Q: The target is a response regulator receiver protein from Sphingobacteriaceae, possibly one domain of it: MSQILVCDDEQEILDITRLILEDAGHQVIAVIDSGAVASLIEQEQPDVLLIDLWMPGLSGDQVVRQLRNNGSMRHIPIVVISASKEGKEIAYAAGADDFLEKPYDIDDLVAIVEKQLV

The starting binder is a nanobody: ELQLVESGGGLVQAGGSLTVSCAASGFTISRAKMGWSRQAPGKERELVAMIFRNGGTYYADTVEGRFTISRDNAKNTLYLQMNSLKPEDTAMYYCVAEVLLLSGRGFGAEAYWGQGTQVTVSG

The two are predicted to dock like this:
Amino acid sequence: MSQILVCDDEQEILDITRLILEDAGHQVIAVIDSGAVASLIEQEQPDVLLIDLWMPGLSGDQVVRQLRNNGSMRHIPIVVISASKEGKEIAYAAGADDFLEKPYDIDDLVAIVEKQLV
Amino acid sequence: ELQLVESGGGLVQAGGSLTVSCAASGFTISRAKMGWSRQAPGKERELVAMIFRNGGTYYADTVEGRFTISRDNAKNTLYLQMNSLKPEDTAMYYCVAEVLLLSGRGFGAEAYWGQGTQVTVSG
């Protein structure tokens, strides 16, 4: 039983991501506001963060940097999701543990999340 | 077929202004994240500005306060108004769209890029 925090500015993506991960047996906290991610991690202690790159306000790489500079949250597994090929290098430079390119298959989403839990 | 066609690039003096446009076809721009990325010779692409479905925006620190992204949903066209231009703004400017994909070839989104329009700022 694992708890996944999912952040994306697109409600339709949050809805389908929740459905996929819940069907795979995980609990999901979905959040649209990237500015709320750090406080939700502190409050809910999720096992994995799954976060989109291009978002209004704080971008995904900015959130990742924020988390890595916070001592209590610096070790959370983070997967960055992006449709941008340049996004992979940006994600890793910010401190992400893994990267998922959009579009993705259901199996790839589940696999990359479960990879973080081992 | 999804297409993005940029226009409006050219030569402008430092301190000047220029607007570039991106005409989109094959999708509705109000249902996509739309943006501008630029690439100067010998450098990596840099996301310059983005406008999101909810109307929120992103600007790179290097252009904030000088550039304004906007869209005209009726014309299905994205704009970048560039003011107070500097020589370091010289680059090929690419329109980018991140379009939702909820079935078919996979889930999430796909990114589509235009061919680019050259902006050259002379000092």

What is the site like?

A: Mostly loops and helices, with an acidic cluster (D9, E10, E12, D52), a hydrophobic loop (W54, M55, P56), and the stretch from K102 to D107. Numbering is sequential along each chain, not by an antibody scheme. All structures and binding effects here come from computation, not measurement.

Q: Round one gives the binder L101Y+F107L. What happens?

A: In CDR3, L101 rests on target P103, while F107 contacts target I16, Y104 and I106, with a backbone hydrogen bond to Y104. Predicted affinity falls, so the start remains the incumbent, the best design so far. Y101 keeps P103, but L107 shifts to target E12 and I13. Losing the backbone bond may be the cost, though neither mutation is isolated.

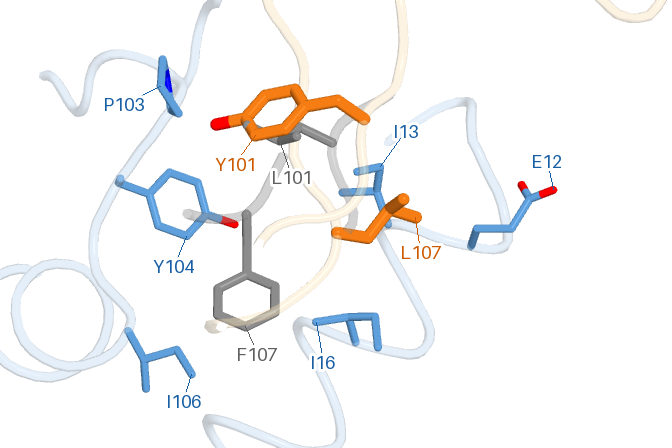
Binder F107L+L101Y near target I16, P103 and Y104, with old side chains gray, new ones orange and target residues blue. Dashes in these pictures mark polar contacts in a single prediction; only those that persist from model to model count as bonds in the text.

Q: What about F52Y+L100K?

A: F52 in CDR2 lies against target W54, M55 and P56, and L100 in CDR3 against target E12 and I13. The pair is computed to be unfavorable and is dropped. Y52 adds a hydrogen bond to M55's backbone, and K100 forms salt bridges with target E10 and E12. However, binder R53 loses its bridge to E12, so the two positive side chains may compete.

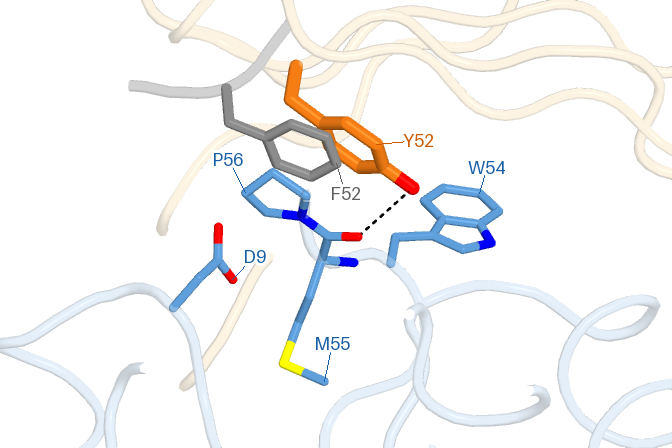
Binder F52Y beside target D9, W54, M55 and P56.

Q: And Y58M+G106T?

A: Y58 in CDR2 has no lasting contact, and G106 in CDR3 only brushes target P103 and Y104. Predicted affinity rises, making this the incumbent. M58 grazes target M55 and S59, while T106 settles on P103. Binder R105 gains a backbone hydrogen bond to target I106 and a salt bridge to target D107, and binder F107 reaches target I20. Threonine may steady the loop, but either mutation could contribute.

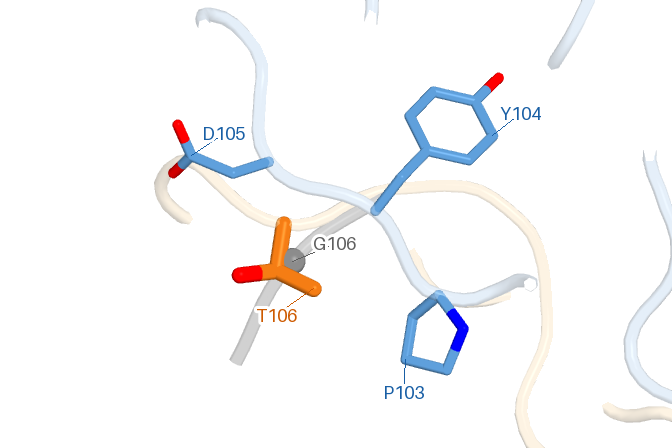
Binder G106T with target P103, Y104 and D105.

Q: How does G108L fare?

A: This CDR3 glycine lightly touches target I13, K102 and Y104. Replacing it is computed to be strongly unfavorable, so it stays. Leucine merely skims target P103 and Y104, while binder L100, L101 and L102 each lose a contact. The loop probably needs glycine's small size or backbone freedom.

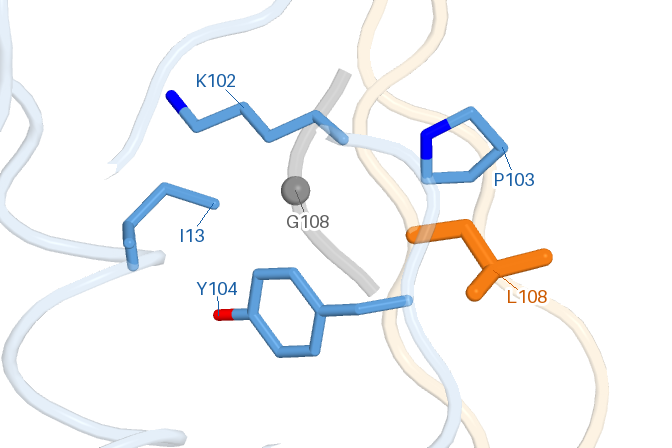
Binder G108L among target I13, K102, P103 and Y104.

Q: What comes of F52K+N54V in CDR2?

A: F52 covers the target's hydrophobic loop, where N54 just reaches target P56. Predicted affinity falls sharply, and the incumbent stands. K52 contacts target D9 and P56 but gives up W54 and M55, and V54 finds no steady partner. Losing the aromatic ring against a nonpolar surface is a plausible cause.

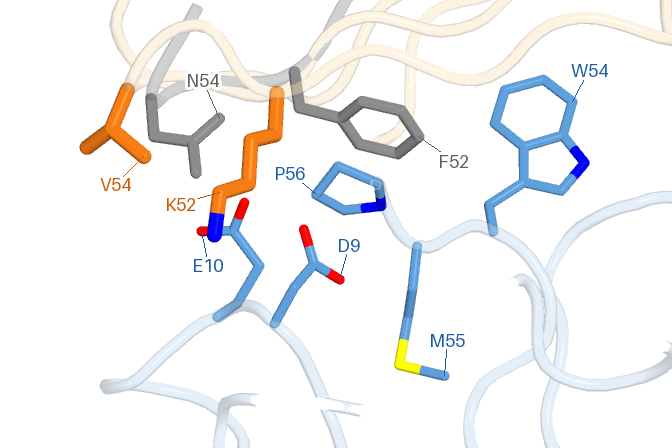
Binder F52K+N54V near target D9, W54, M55 and P56.

Q: What does R53K+R105L do?

A: R53 in CDR2 forms salt bridges with target E10 and E12, while R105 in CDR3 engages target I106 and D107. Predicted affinity is about unchanged, and the pair is not kept. K53 retains only E10, and L105 only the backbone bond to I106. The lost bridges may be worth little, as is common for those exposed to water.

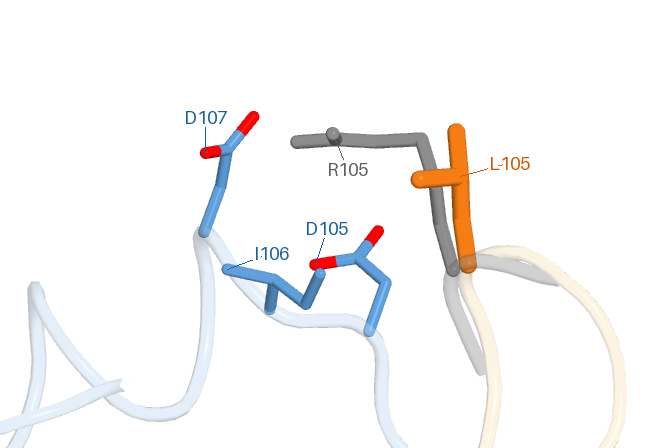
Binder R105L beside target D105, I106 and D107.

Q: And L102H by itself?

A: L102 in CDR3 leans on target E12. The mutation is computed to be favorable and joins the incumbent. H102 has no steady target contact, so contacts don't explain the gain. Removing a greasy side chain from beside a charged one may help.

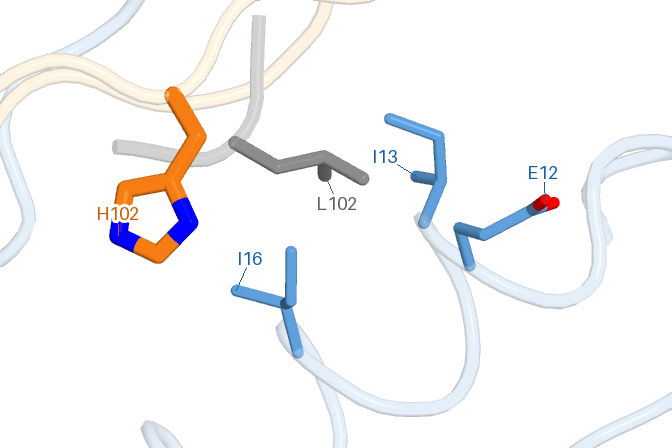
Binder L102H near target E12, I13 and I16.

Q: How does the round with F52E+R105K go?

A: F52 still sits on the target's hydrophobic loop, and R105 on target I106 and D107. Predicted affinity falls steeply, and both mutations are discarded. No reliable binding arrangement emerges, so the new contacts are unknown. Glutamate would plausibly fit badly on a nonpolar patch near acids, although the lysine's share is unresolved.

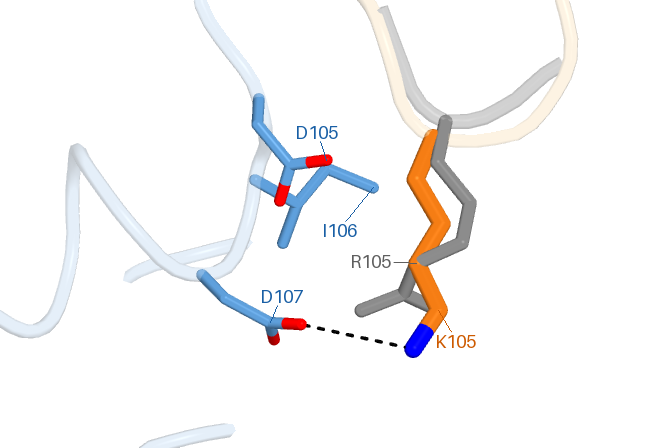
Binder R105K with target D105, I106 and D107.

Q: What about K33N+E98M?

A: K33 in CDR1 forms salt bridges with target D9 and D52, touches E10 and hydrogen-bonds to W54's backbone. E98 in CDR3 pairs with target K102 and touches A83. Each also lies near a like charge. The change is computed to be highly unfavorable and is rejected. The complex cannot be modelled with confidence, perhaps because these complementary charges position the nanobody.

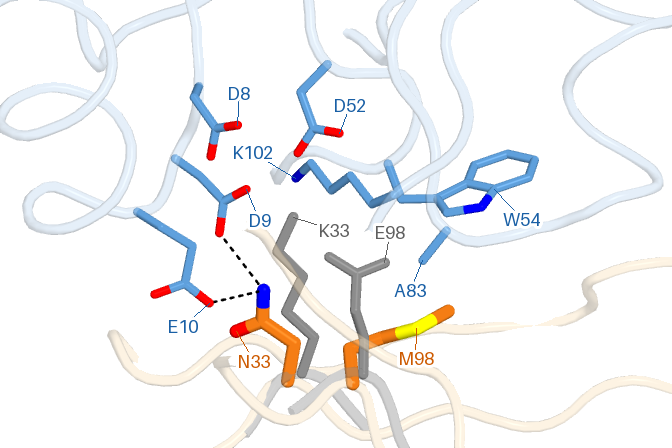
Binder K33N+E98M around target D9, D52, W54 and K102.

Q: And R53H+T106M?

A: R53 pairs with target E10 and E12, and T106 rests on target P103. Here predicted affinity falls, leaving the incumbent in place. H53 hydrogen-bonds to E10 but forms neither salt bridge. M106 spreads over target P103, Y104 and D105, and binder R105 gains a bridge to D105. Weaker charge pairing at the acidic cluster may outweigh those additions.

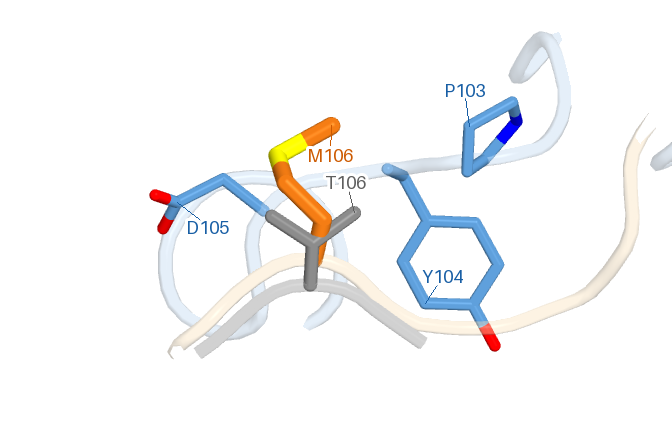
Binder T106M beside target P103, Y104 and D105.

Q: What happens with G56D+L101Y?

A: G56 in CDR2 grazes target P56, and L101 lies on target P103. Predicted affinity rises, and both mutations carry forward. D56 now rests against P56, Y101 keeps P103, and binder T106 adds target Y104. Aromatic rings often suit proline, but Y101 also appeared in the unfavorable first round, so its own effect is uncertain.

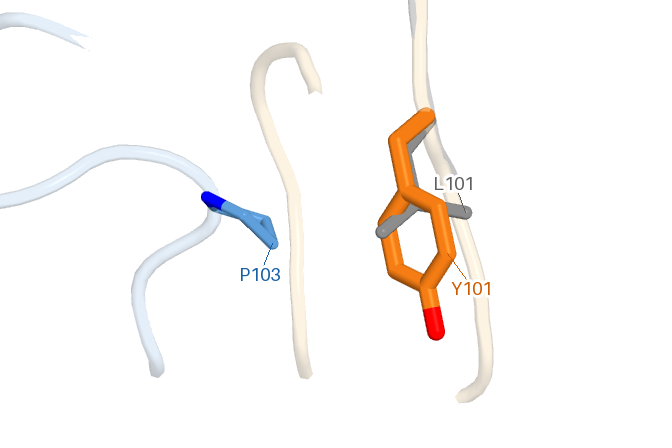
Binder L101Y next to target P103.

Q: How about F107V+E110R?

A: F107 touches target I16, I20 and I106 and bonds to Y104's backbone. E110, also in CDR3, contacts target P103. This pair is computed to be favorable and enters the incumbent. V107 gives up I16 and I20 but sits against Y104 and I106, preserving the backbone bond that leucine lost. R110 stays on P103. The ring thus seems dispensable, and swapping a negative charge for a positive one may suit this acidic target.

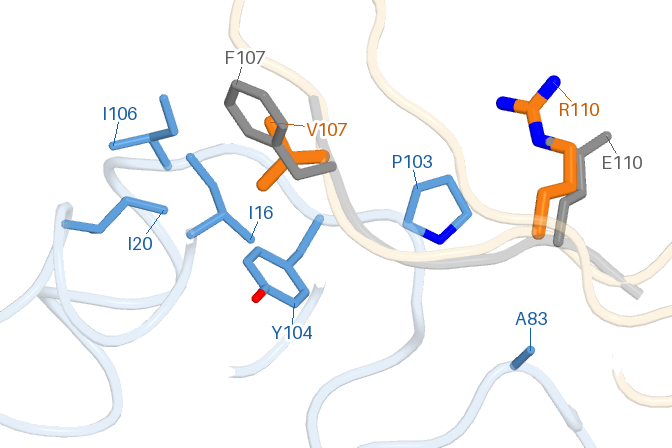
Binder F107V+E110R near target I16, I20, P103, Y104 and I106.

Q: What does D56Q+M58V bring?

A: D56 rests on target P56, and M58 skims target M55 and S59. The result is computed to be roughly neutral, so the incumbent stays. Q56 keeps P56, and V58 only brushes the same target loop. A negative charge at binder position 56 appears unnecessary.

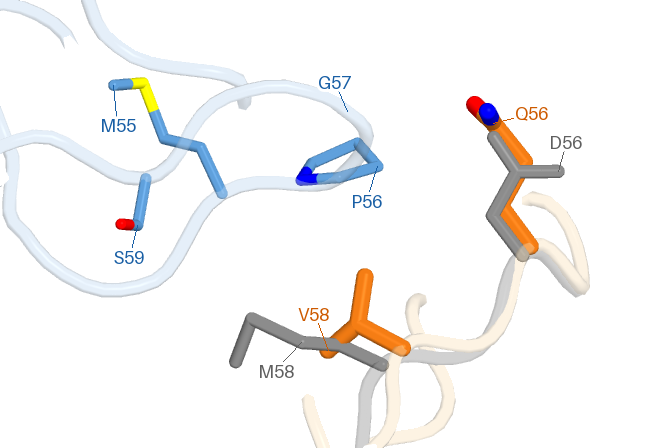
Binder M58V+D56Q with target M55, P56, G57 and S59.

Q: And R110Y alone?

A: R110 lies against target P103. With tyrosine, predicted affinity falls, so arginine is retained. Y110 also contacts P103, but binder Y101 loses that proline, and binder V107 trades target I106 for I16. Either this rearrangement or the missing positive charge could be responsible.

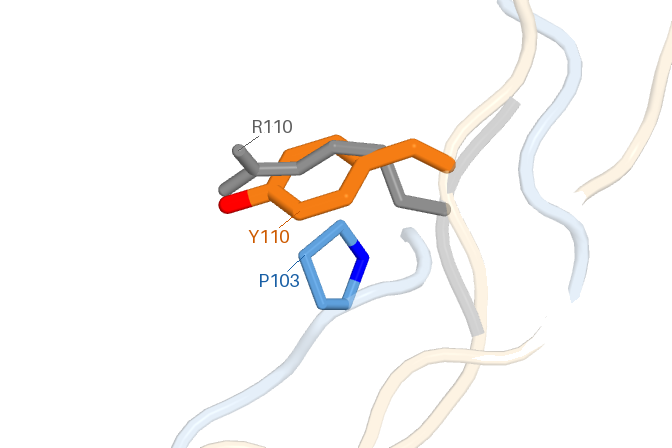
Binder R110Y next to target P103.

Q: What about T106I+A109D?

A: T106 contacts target P103, and A109 in CDR3 contacts target K102. The combination is computed to be severely unfavorable and is set aside. The isoleucine extends to target Y104 and D105. D109 gains a salt bridge with K102 but sits near target D52, while binder R45 and R53 lose bridges to target E86 and E12, respectively. Repulsion between the aspartates may outweigh the new pairing, though the isoleucine could also contribute.

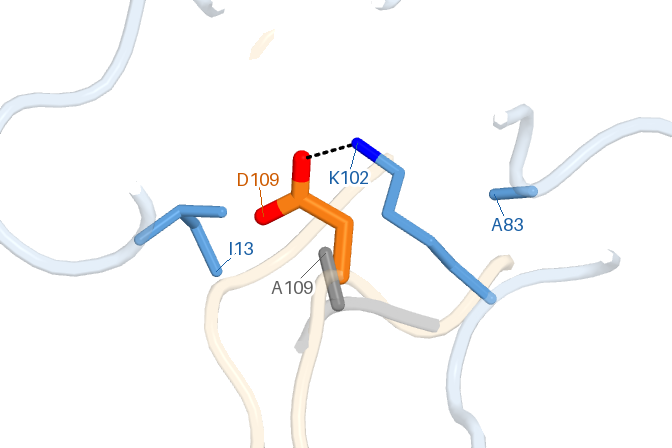
Binder A109D near target I13, A83 and K102.

Q: Which design comes out best overall?

A: The one carrying G56D+Y58M+L101Y+L102H+G106T+F107V+E110R. Its predicted affinity is far above the start's, and its interface is confidently modelled: ELQLVESGGGLVQAGGSLTVSCAASGFTISRAKMGWSRQAPGKERELVAMIFRNGDTMYADTVEGRFTISRDNAKNTLYLQMNSLKPEDTAMYYCVAEVLYHSGRTVGARAYWGQGTQVTVSG

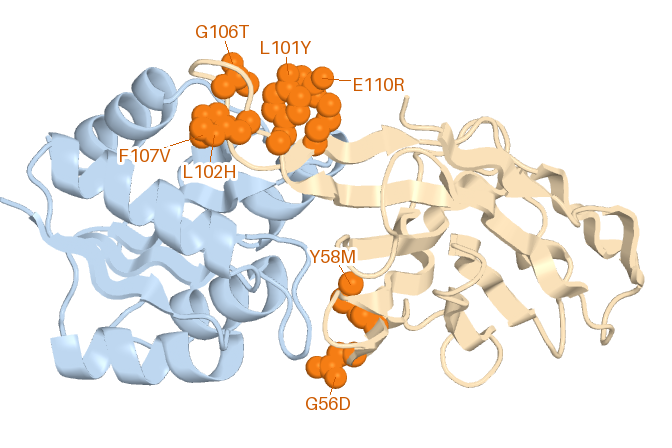
The whole final complex, with the target pale blue, the binder pale orange and side chains that differ from the start as orange spheres.

Q: What does this target want from a binder?

A: The predictions favor complementary charges: binder K33 against target D9 and D52, R53 against target E10 and E12, E98 against target K102, and R45 against target E86. They favor nonpolar cover for target W54 from binder L47, M50, V96 and an aromatic F52.

In CDR3, they favor backbone hydrogen bonds from R105 and V107 to target I106 and Y104, with binder Y101, T106 and R110 gathered around target P103. Single mutations support histidine over leucine at binder position 102, glycine over leucine at 108, and arginine over tyrosine at 110.

Paired mutations suggest, less firmly, avoiding a charge at binder position 52, lysine at 100, an acid at 109, or the joint loss of K33 and E98. An added salt bridge is no guarantee of higher predicted affinity, especially when existing ones are displaced.